The target is a phosphopantetheine-binding protein from Campylobacter.

Target sequence: DFMVNMSDIKTIFSNIGRNDIDENVDDLFEKKIMDSIAIMDLVGAIEDFYGIEIDFDYLEYDNFKNLFTIQNMIESILSNE

Starting binder sequence: DEELEEKLEEFVEAFRRRNPGSELSEEEKARLEAVVEEAVEVFEKHPGRLDAEFLEYAIEILENTGDPREIRSAAKLLKLEAEVIVEEVEEQQ

The two are predicted to dock like this:
């Protein structure tokens, strides 16, 4: 079972100093809630939390748009392990 | 903007200097080259959407590391920014 719970994703955001971000944000890139540099910090935090490497092909807008798309992306990566 | 063009050229020169000598596989080096070229094309088509501060950060990644993983990180950063720009343009259509 490769279910990724939302509380772990919120913990990851808290680890990069963004516990202000939750499921209510529809698009992280709108109004510069997170910029591309901040997303790269998030990528590192995700990789550290799960002990994975996020392949280059996953780095796209639709995968990082919000917490739900991030959740789906991580589940896909973990299921292919 | 002349400053942005200069910074973009600076990044490309640094990338092309460091990528061939990295410990990455030849296949991965070629893939990263293609990704950077595609991103640069997007930046050139939409020069008003690119921030000099972003390019300065990307250049710092390339210049402050001898680690081939940082070359990949710089390419990843450009790829993501290019995609954000494309999505912003499409939303205005």
């Amino acid at each position: 079972d490769f279910m990724v719970n939302m509380s772990d994703i919120k913990t990851i955001f808290s680890n990069i100093g963004r516990n202000d971000i939750d499921e209510n944000v529809d698009d992280l890139f709108e109004k510069k809630i997170m910029d591309s540099i901040a997303i790269m910090d998030l990528v590192g935090a995700i990789e550290d939390f799960y002990g994975i490497e996020i392949d280059f092909d996953y780095l796209e807008y639709d995968n990082f748009k919000n917490l739900f798309t991030i959740q789906n992306m991580i589940e896909s990566i973990l299921s292919n392990e | 903007d002349e400053e942005l063009e200069e910074k973009l050229e600076e990044f490309v020169e640094a990338f092309r200097r460091r990528n061939p000598g990295s410990e990455l596989s030849e296949e991965e080096k070629a893939r990263l080259e293609a990704v950077v070229e595609e991103a640069v094309e997007v930046f050139e088509k939409h020069p008003g959407r690119l921030d000099a501060e972003f390019l300065e950060y990307a250049i710092e990644i390339l210049e402050n590391t001898g680690d081939p993983r940082e070359i990949r990180s710089a390419a990843k950063l450009l790829k993501l920014e290019a995609e954000v720009i494309v999505e912003e343009v499409e939303e205005q259509q």

All structures and binding outcomes here are in silico predictions, not measurements.

With phenylalanine in place of Arg72 and serine in place of Glu81, the binder is predicted to be weaker than the starting design. Phe72 still touches the target's Phe56 but cannot keep arginine's salt bridge to target Glu53, and Ser81 gives up the hydrogen bond to target Ser36. Either loss could be responsible, and the starting design remains the current lead.

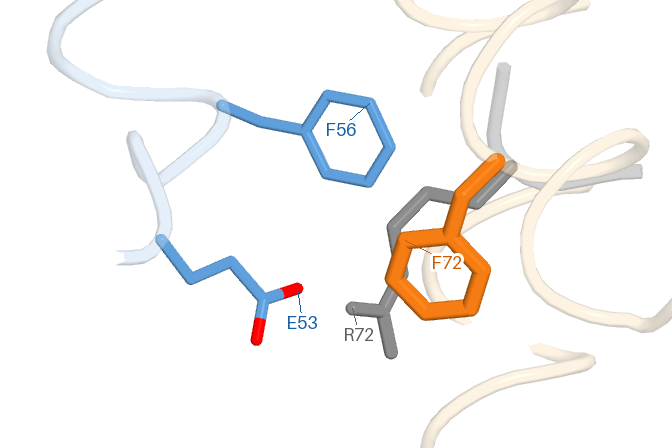
Phenylalanine in place of Arg72 near target Glu53 and Phe56, with the old side chain gray, the new one orange and target residues blue. These views use one predicted model apiece and draw its polar contacts as dashes; the discussion ignores those that don't recur across predictions.

Given leucine in place of Phe54 and aspartate in place of Leu80, the model expects greatly diminished binding. No reliable complex emerges. Phe54 only grazes the target in the lead, whereas Leu80 rests against its Ser36 and Ile39. Burying a charge there is the likelier problem, though the mutations are not separated.

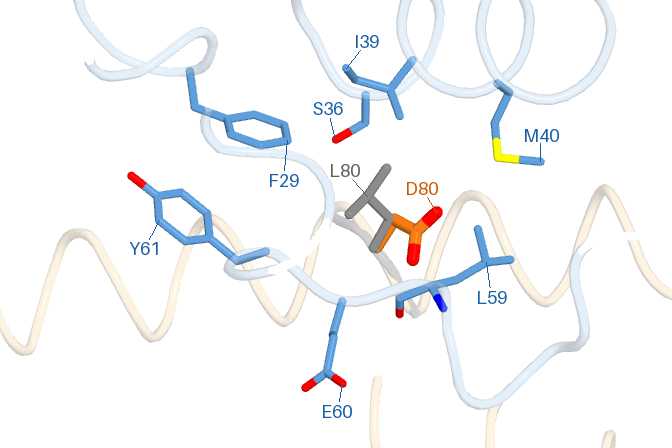
Aspartate in place of Leu80, overlaid on the lead's pose, with target Phe29, Ser36, Ile39, Met40 and Leu59.

The design with arginine in place of Glu91 comes out as likely tighter in the model. The glutamate sat near the target's Asp27 and Glu30, all negatively charged. Arginine forms a salt bridge with Asp27 and hydrogen-bonds to target Tyr61, although it approaches target Lys65. Relief of acidic repulsion plausibly helps, and this becomes the current lead.

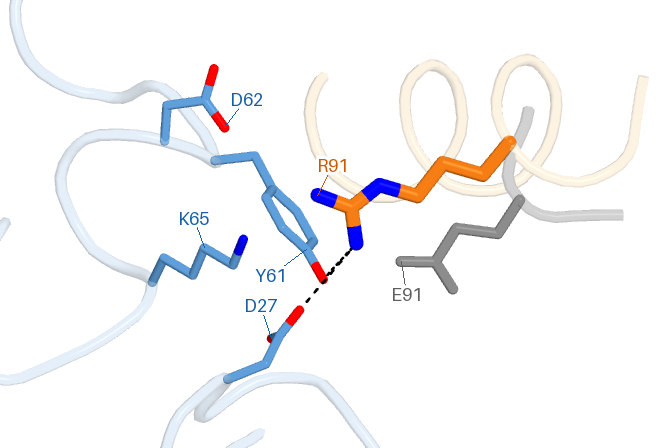
Arginine in place of Glu91, with target Asp27, Tyr61, Asp62 and Lys65.

As a variant of the current lead, the design with aspartate in place of Glu83 and tyrosine in place of Val84 is a weaker predicted binder. Position 83 still hardly reaches the target, and Tyr84 meets target Phe29 just as valine did. The larger ring finds no new partner, while binder Lys76 loses a salt bridge to target Glu53. Neither mutation is kept.

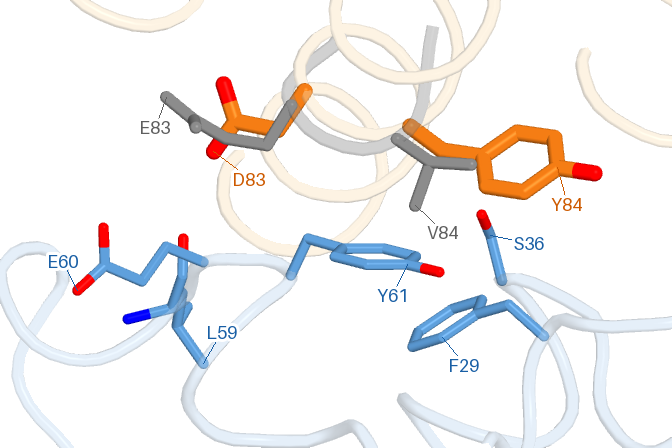
Tyrosine in place of Val84 and aspartate in place of Glu83, with target Phe29, Ser36, Leu59, Glu60 and Tyr61.

Given valine in place of Tyr57 and arginine in place of Glu87, expected binding is essentially unaltered. Valine keeps the contact with target Ile37, and Arg87 turns a repulsion with target Asp62 into a salt bridge. However, binder Lys76 loses its bridges to target Glu47 and Glu53, so gains and losses may cancel. The lead stays.

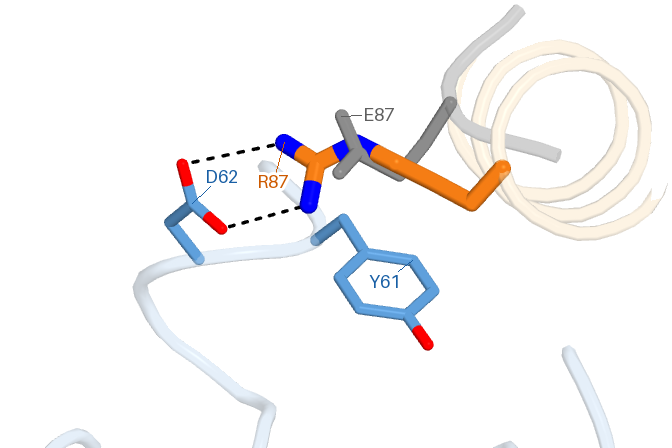
Arginine in place of Glu87, with target Tyr61 and Asp62.

With glutamate in place of Leu80, the prediction is for a much looser binder. The model cannot settle on a bound arrangement. This time the mutation stands alone: leucine covers the target's Ser36, Ile39 and Met40, and this largely nonpolar patch probably cannot repay the cost of stripping water from a carboxylate.

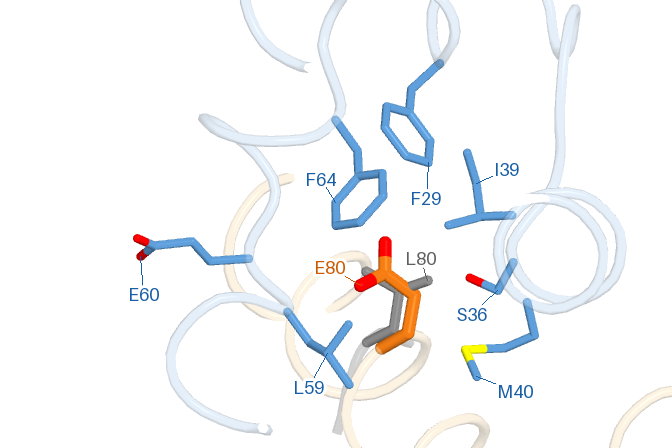
Glutamate in place of Leu80, with target Phe29, Ser36, Ile39, Met40, Leu59, Glu60 and Phe64.

The design with valine in place of Ala75 and serine in place of Glu83 is a stronger predicted binder. Where glutamate made little contact, the small serine hydrogen-bonds to target Glu60 and the backbone of target Tyr61. Val75 does not hold alanine's contact with target Phe56 in this model. The contacts point toward serine, but neither mutation is isolated, and both enter the current lead.

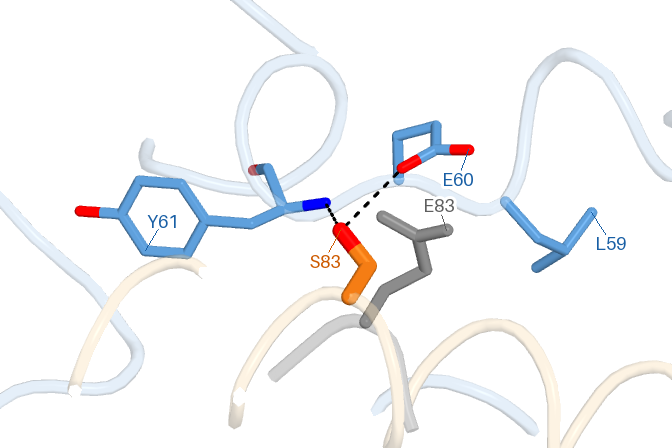
Serine in place of Glu83, with target Leu59, Glu60 and Tyr61.

Given histidine in place of Tyr57 and phenylalanine in place of Leu80, the model expects diminished binding. His57 stays against target Ile37. Phe80 keeps leucine's partners and extends to the target's Phe29, Met40, Tyr61 and Phe64. This broader contact does not explain the decline, and the pair is dropped.

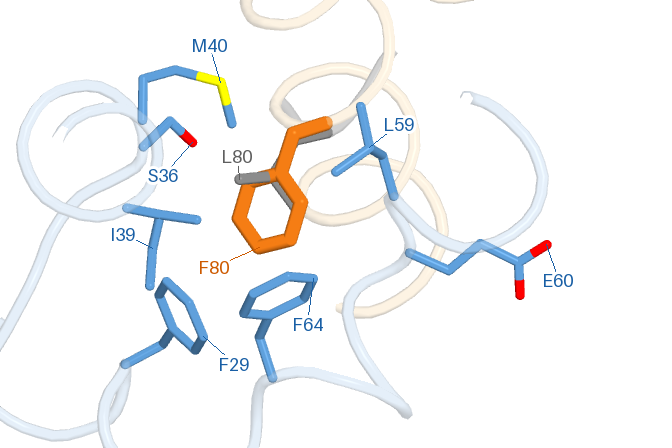
Phenylalanine in place of Leu80, with target Phe29, Ser36, Ile39, Met40, Leu59, Glu60 and Phe64.

Phenylalanine in place of Lys79 is computed to loosen binding. Lysine does two jobs, laying its carbon chain on target Phe56 and pairing its charge with target Glu60. The ring touches Phe56 and target Leu59 but forfeits the salt bridge, which the added packing apparently cannot replace.

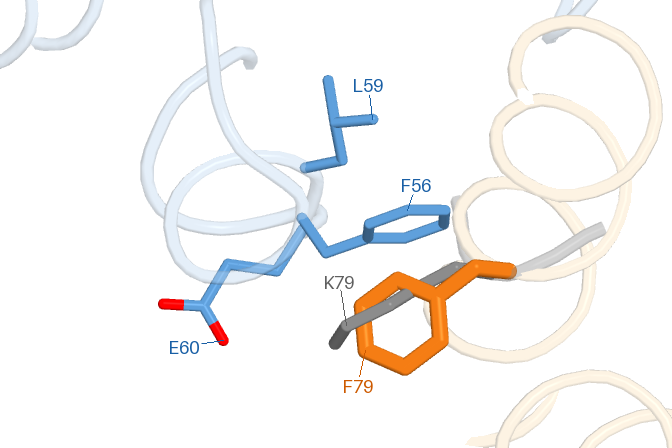
Phenylalanine in place of Lys79, with target Phe56, Leu59 and Glu60.

With threonine in place of Ser83, the design is a weaker predicted binder than the current lead. Threonine keeps the hydrogen bond to the backbone of target Tyr61 but loses the one to target Glu60. Binder Lys79 and Leu80 also lose some packing, suggesting that the extra methyl group disturbs a close fit.

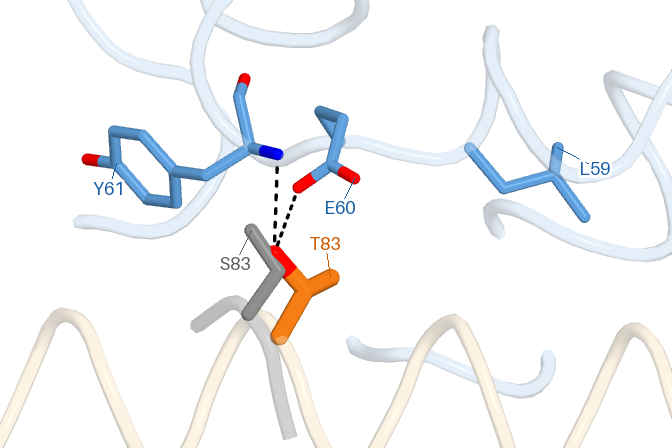
Threonine in place of Ser83, with target Leu59, Glu60 and Tyr61.

Given isoleucine in place of Val35, threonine in place of Phe54, histidine in place of Tyr57 and arginine in place of Lys76, expected binding is improved. Ile35 reaches target Phe56, which valine was no longer steadily touching. Arg76 retains the salt bridge to target Glu47, the hydrogen bond to the backbone of target Ile54 and the packing against target Phe56 and Leu59, while releasing target Met40 and Glu53. Thr54 remains marginal and His57 still meets target Ile37. Credit cannot be divided, and all four pass into the current lead.

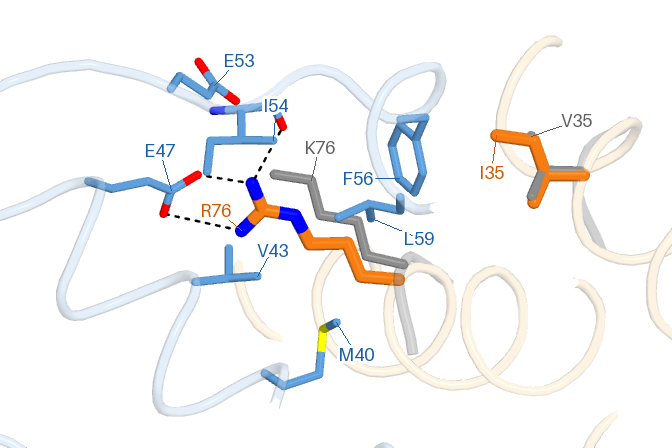
Arginine in place of Lys76 and isoleucine in place of Val35, with target Met40, Glu47, Glu53, Ile54, Phe56 and Leu59.

Phenylalanine in place of Leu80, now on its own, leaves predicted binding on par with the current lead. The ring again spreads to the target's Phe29, Tyr61 and Phe64, but binder Ser83 loses its hydrogen bond to target Glu60 and binder Val84 leaves Phe29. In this background the site seems to tolerate a larger hydrophobic group without rewarding it. Leucine stays.

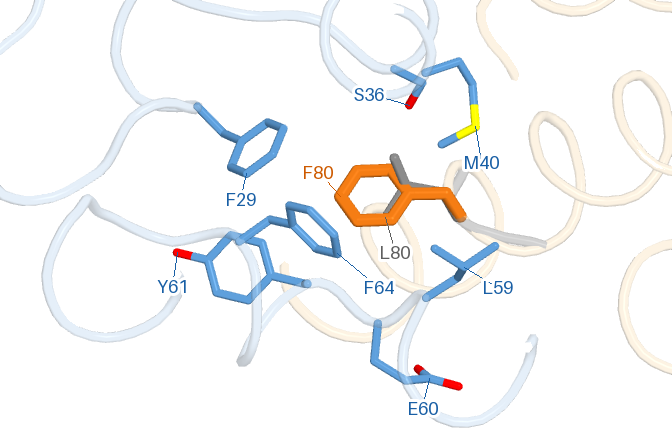
Phenylalanine in place of Leu80, with target Phe29, Ser36, Met40, Leu59, Glu60, Tyr61 and Phe64.

The design with threonine in place of Arg91 is predicted to be an equally effective binder. In the current lead, arginine no longer bridges to target Asp27, and lies against target Tyr61 near the like-charged Lys65. Threonine makes no lasting contact. The earlier gain here may therefore owe more to removing glutamate than to adding arginine. Arg91 is retained.

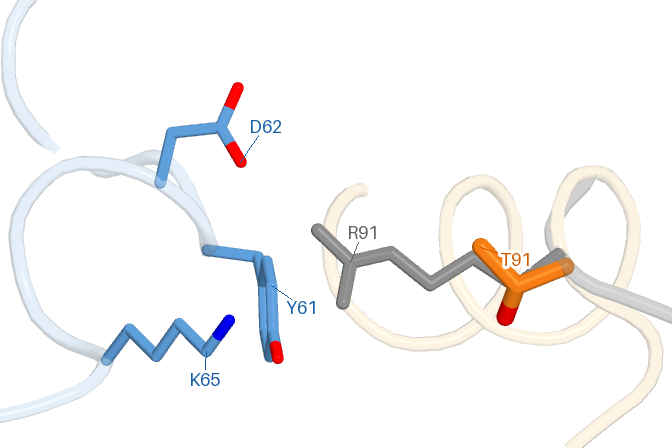
Threonine in place of Arg91, with target Tyr61, Asp62 and Lys65.

Given methionine in place of Ile35 and glutamate in place of Arg76, the model expects diminished binding. Met35 still touches target Phe56. Glu76 packs against the target's Met40, Phe56 and Leu59, but loses both the salt bridge to its Glu47 and the bond to its Ile54 backbone. The charge reversal is the more plausible cause, though it is not tested alone.

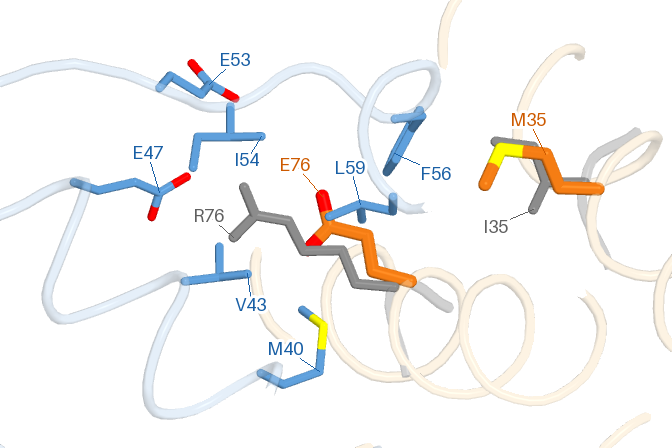
Glutamate in place of Arg76 and methionine in place of Ile35, with target Met40, Glu47, Ile54, Phe56 and Leu59.

With tyrosine in place of Arg76, lysine in place of Leu80, threonine in place of Ser83 and glutamine in place of Glu87, predicted binding is far looser. There is no dependable complex to inspect. The design removes the partner of target Glu47, puts a charge on the patch around target Ile39 and repeats the unfavorable Thr83, so several causes are possible.

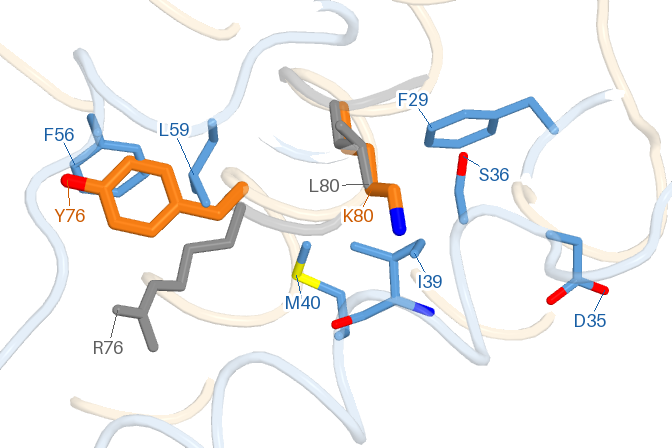
Tyrosine in place of Arg76 and lysine in place of Leu80, overlaid on the lead's pose, with target Ser36, Ile39, Met40, Phe56 and Leu59.

The design with aspartate in place of Glu53, asparagine in place of both Leu80 and Ser83, and glutamine in place of Glu87 is a much weaker predicted binder. Binder Asp53 nearly loses touch with target Ile37, while Gln87 stays on target Tyr61. Asn83 trades serine's hydrogen bonds for one to the backbone of target Leu59. Asn80 bonds to target Ser36 but puts a polar amide against target Ile39 and Met40. That fits a need for hydrophobicity at position 80, although the other mutations may contribute.

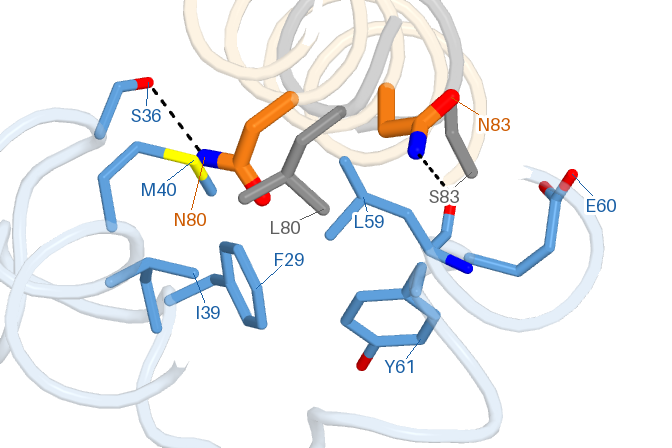
Asparagine in place of Leu80 and Ser83, with target Phe29, Ser36, Ile39, Met40, Leu59, Glu60 and Tyr61.

Given tyrosine in place of Leu77, expected binding is diminished. Leucine sits against the target's Ser36, Ile37 and Met40, whereas tyrosine keeps only Ile37 and Met40. A flat, bulky ring probably follows this helical surface less well than a compact branched chain.

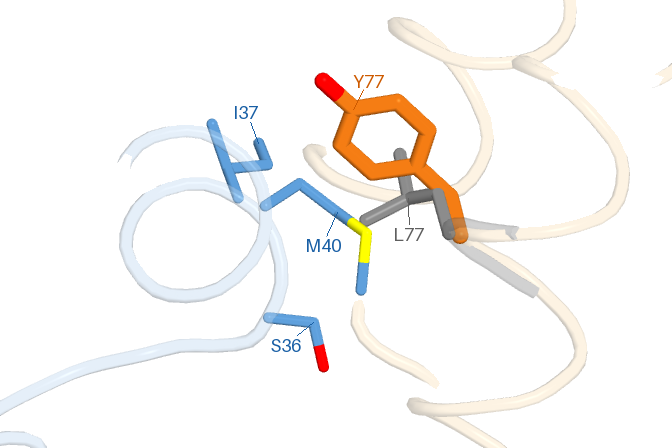
Tyrosine in place of Leu77, with target Ser36, Ile37 and Met40.

With leucine in place of Thr54, isoleucine in place of His57, phenylalanine in place of Lys79 and tyrosine in place of Arg91, the model gives a far looser binder. Contacts at positions 54 and 57 hardly change, and Tyr91 leaves target Tyr61. Phe79 again sacrifices the salt bridge to target Glu60, which also loses its hydrogen bond from binder Ser83. These losses fit a decline but do not clearly account for its size.

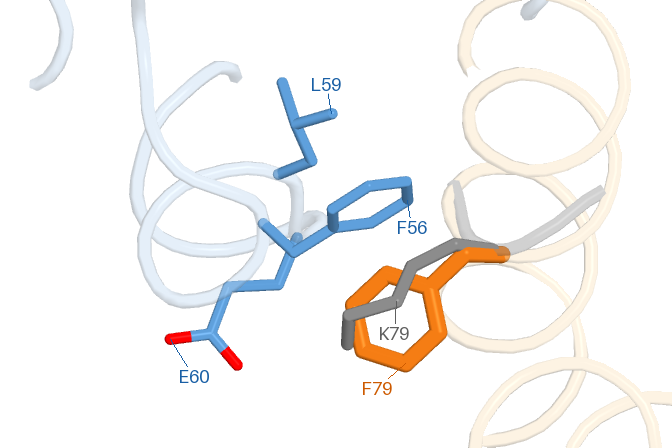
Phenylalanine in place of Lys79, with target Phe56, Leu59 and Glu60.

Tyrosine in place of Arg76, taken alone, makes a much weaker predicted binder. The ring packs against the target's Met40, Phe56 and Leu59, but the links to its Glu47 and Ile54 backbone disappear. Binder Leu32 and Val75 also lose target Phe56. As with glutamate, packing apparently cannot substitute for those polar links, and the ring's bulk may additionally displace its neighbors.

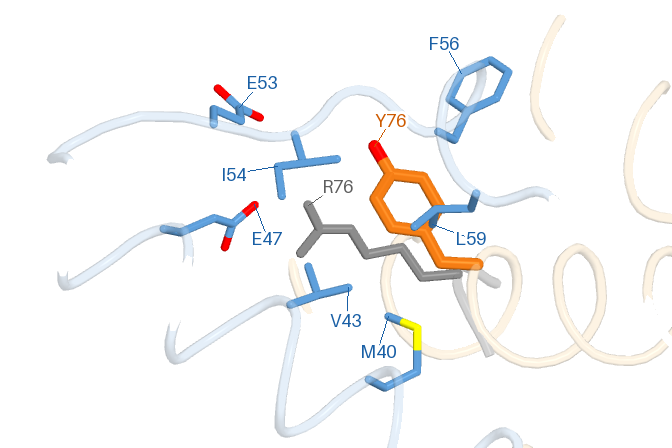
Tyrosine in place of Arg76, with target Met40, Val43, Glu47, Glu53, Ile54, Phe56 and Leu59.

The best design overall carries Ile35, Thr54, His57, Val75, Arg76, Ser83 and Arg91. Its interface is confidently modelled, and its predicted binding is far better than that of the starting design.

Final binder sequence: DEELEEKLEEFVEAFRRRNPGSELSEEEKARLEAIVEEAVEVFEKHPGRLDAETLEHAIEILENTGDPREIRSAVRLLKLEASVIVEEVERQQ

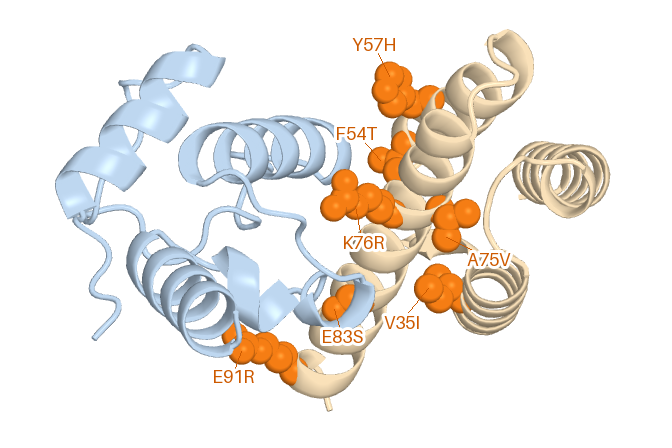
The whole final complex, with the target pale blue, the binder pale orange and side chains that differ from the start as orange spheres.

Against this target, the predictions favor a hydrophobic center bordered by well-placed polar groups, mostly on the binder's fourth helix. Binder Leu77 and Leu80 cover the surface formed by target Ser36, Ile37, Ile39 and Met40. Position 77 prefers leucine to tyrosine, and position 80 can accept phenylalanine, but every design with a charged or polar residue at 80 fares far worse. Binder Arg31, Leu32, Ile35 and Val75 help enclose target Phe56.

Binder positions 76 and 79 favor long, positive side chains that lie against Phe56 while reaching target Glu47 and Glu60, respectively, with 76 also bonding to the backbone of target Ile54. Serine suits position 83, beside target Glu60 and Tyr61. Binder Arg72 and Glu81 are worth keeping, although they are only tested together. The predictions argue against aromatic rings at 76, 77 or 79, threonine at 83 and an acid at 76 or 91, and they give no reason to enlarge a side chain merely to add contacts.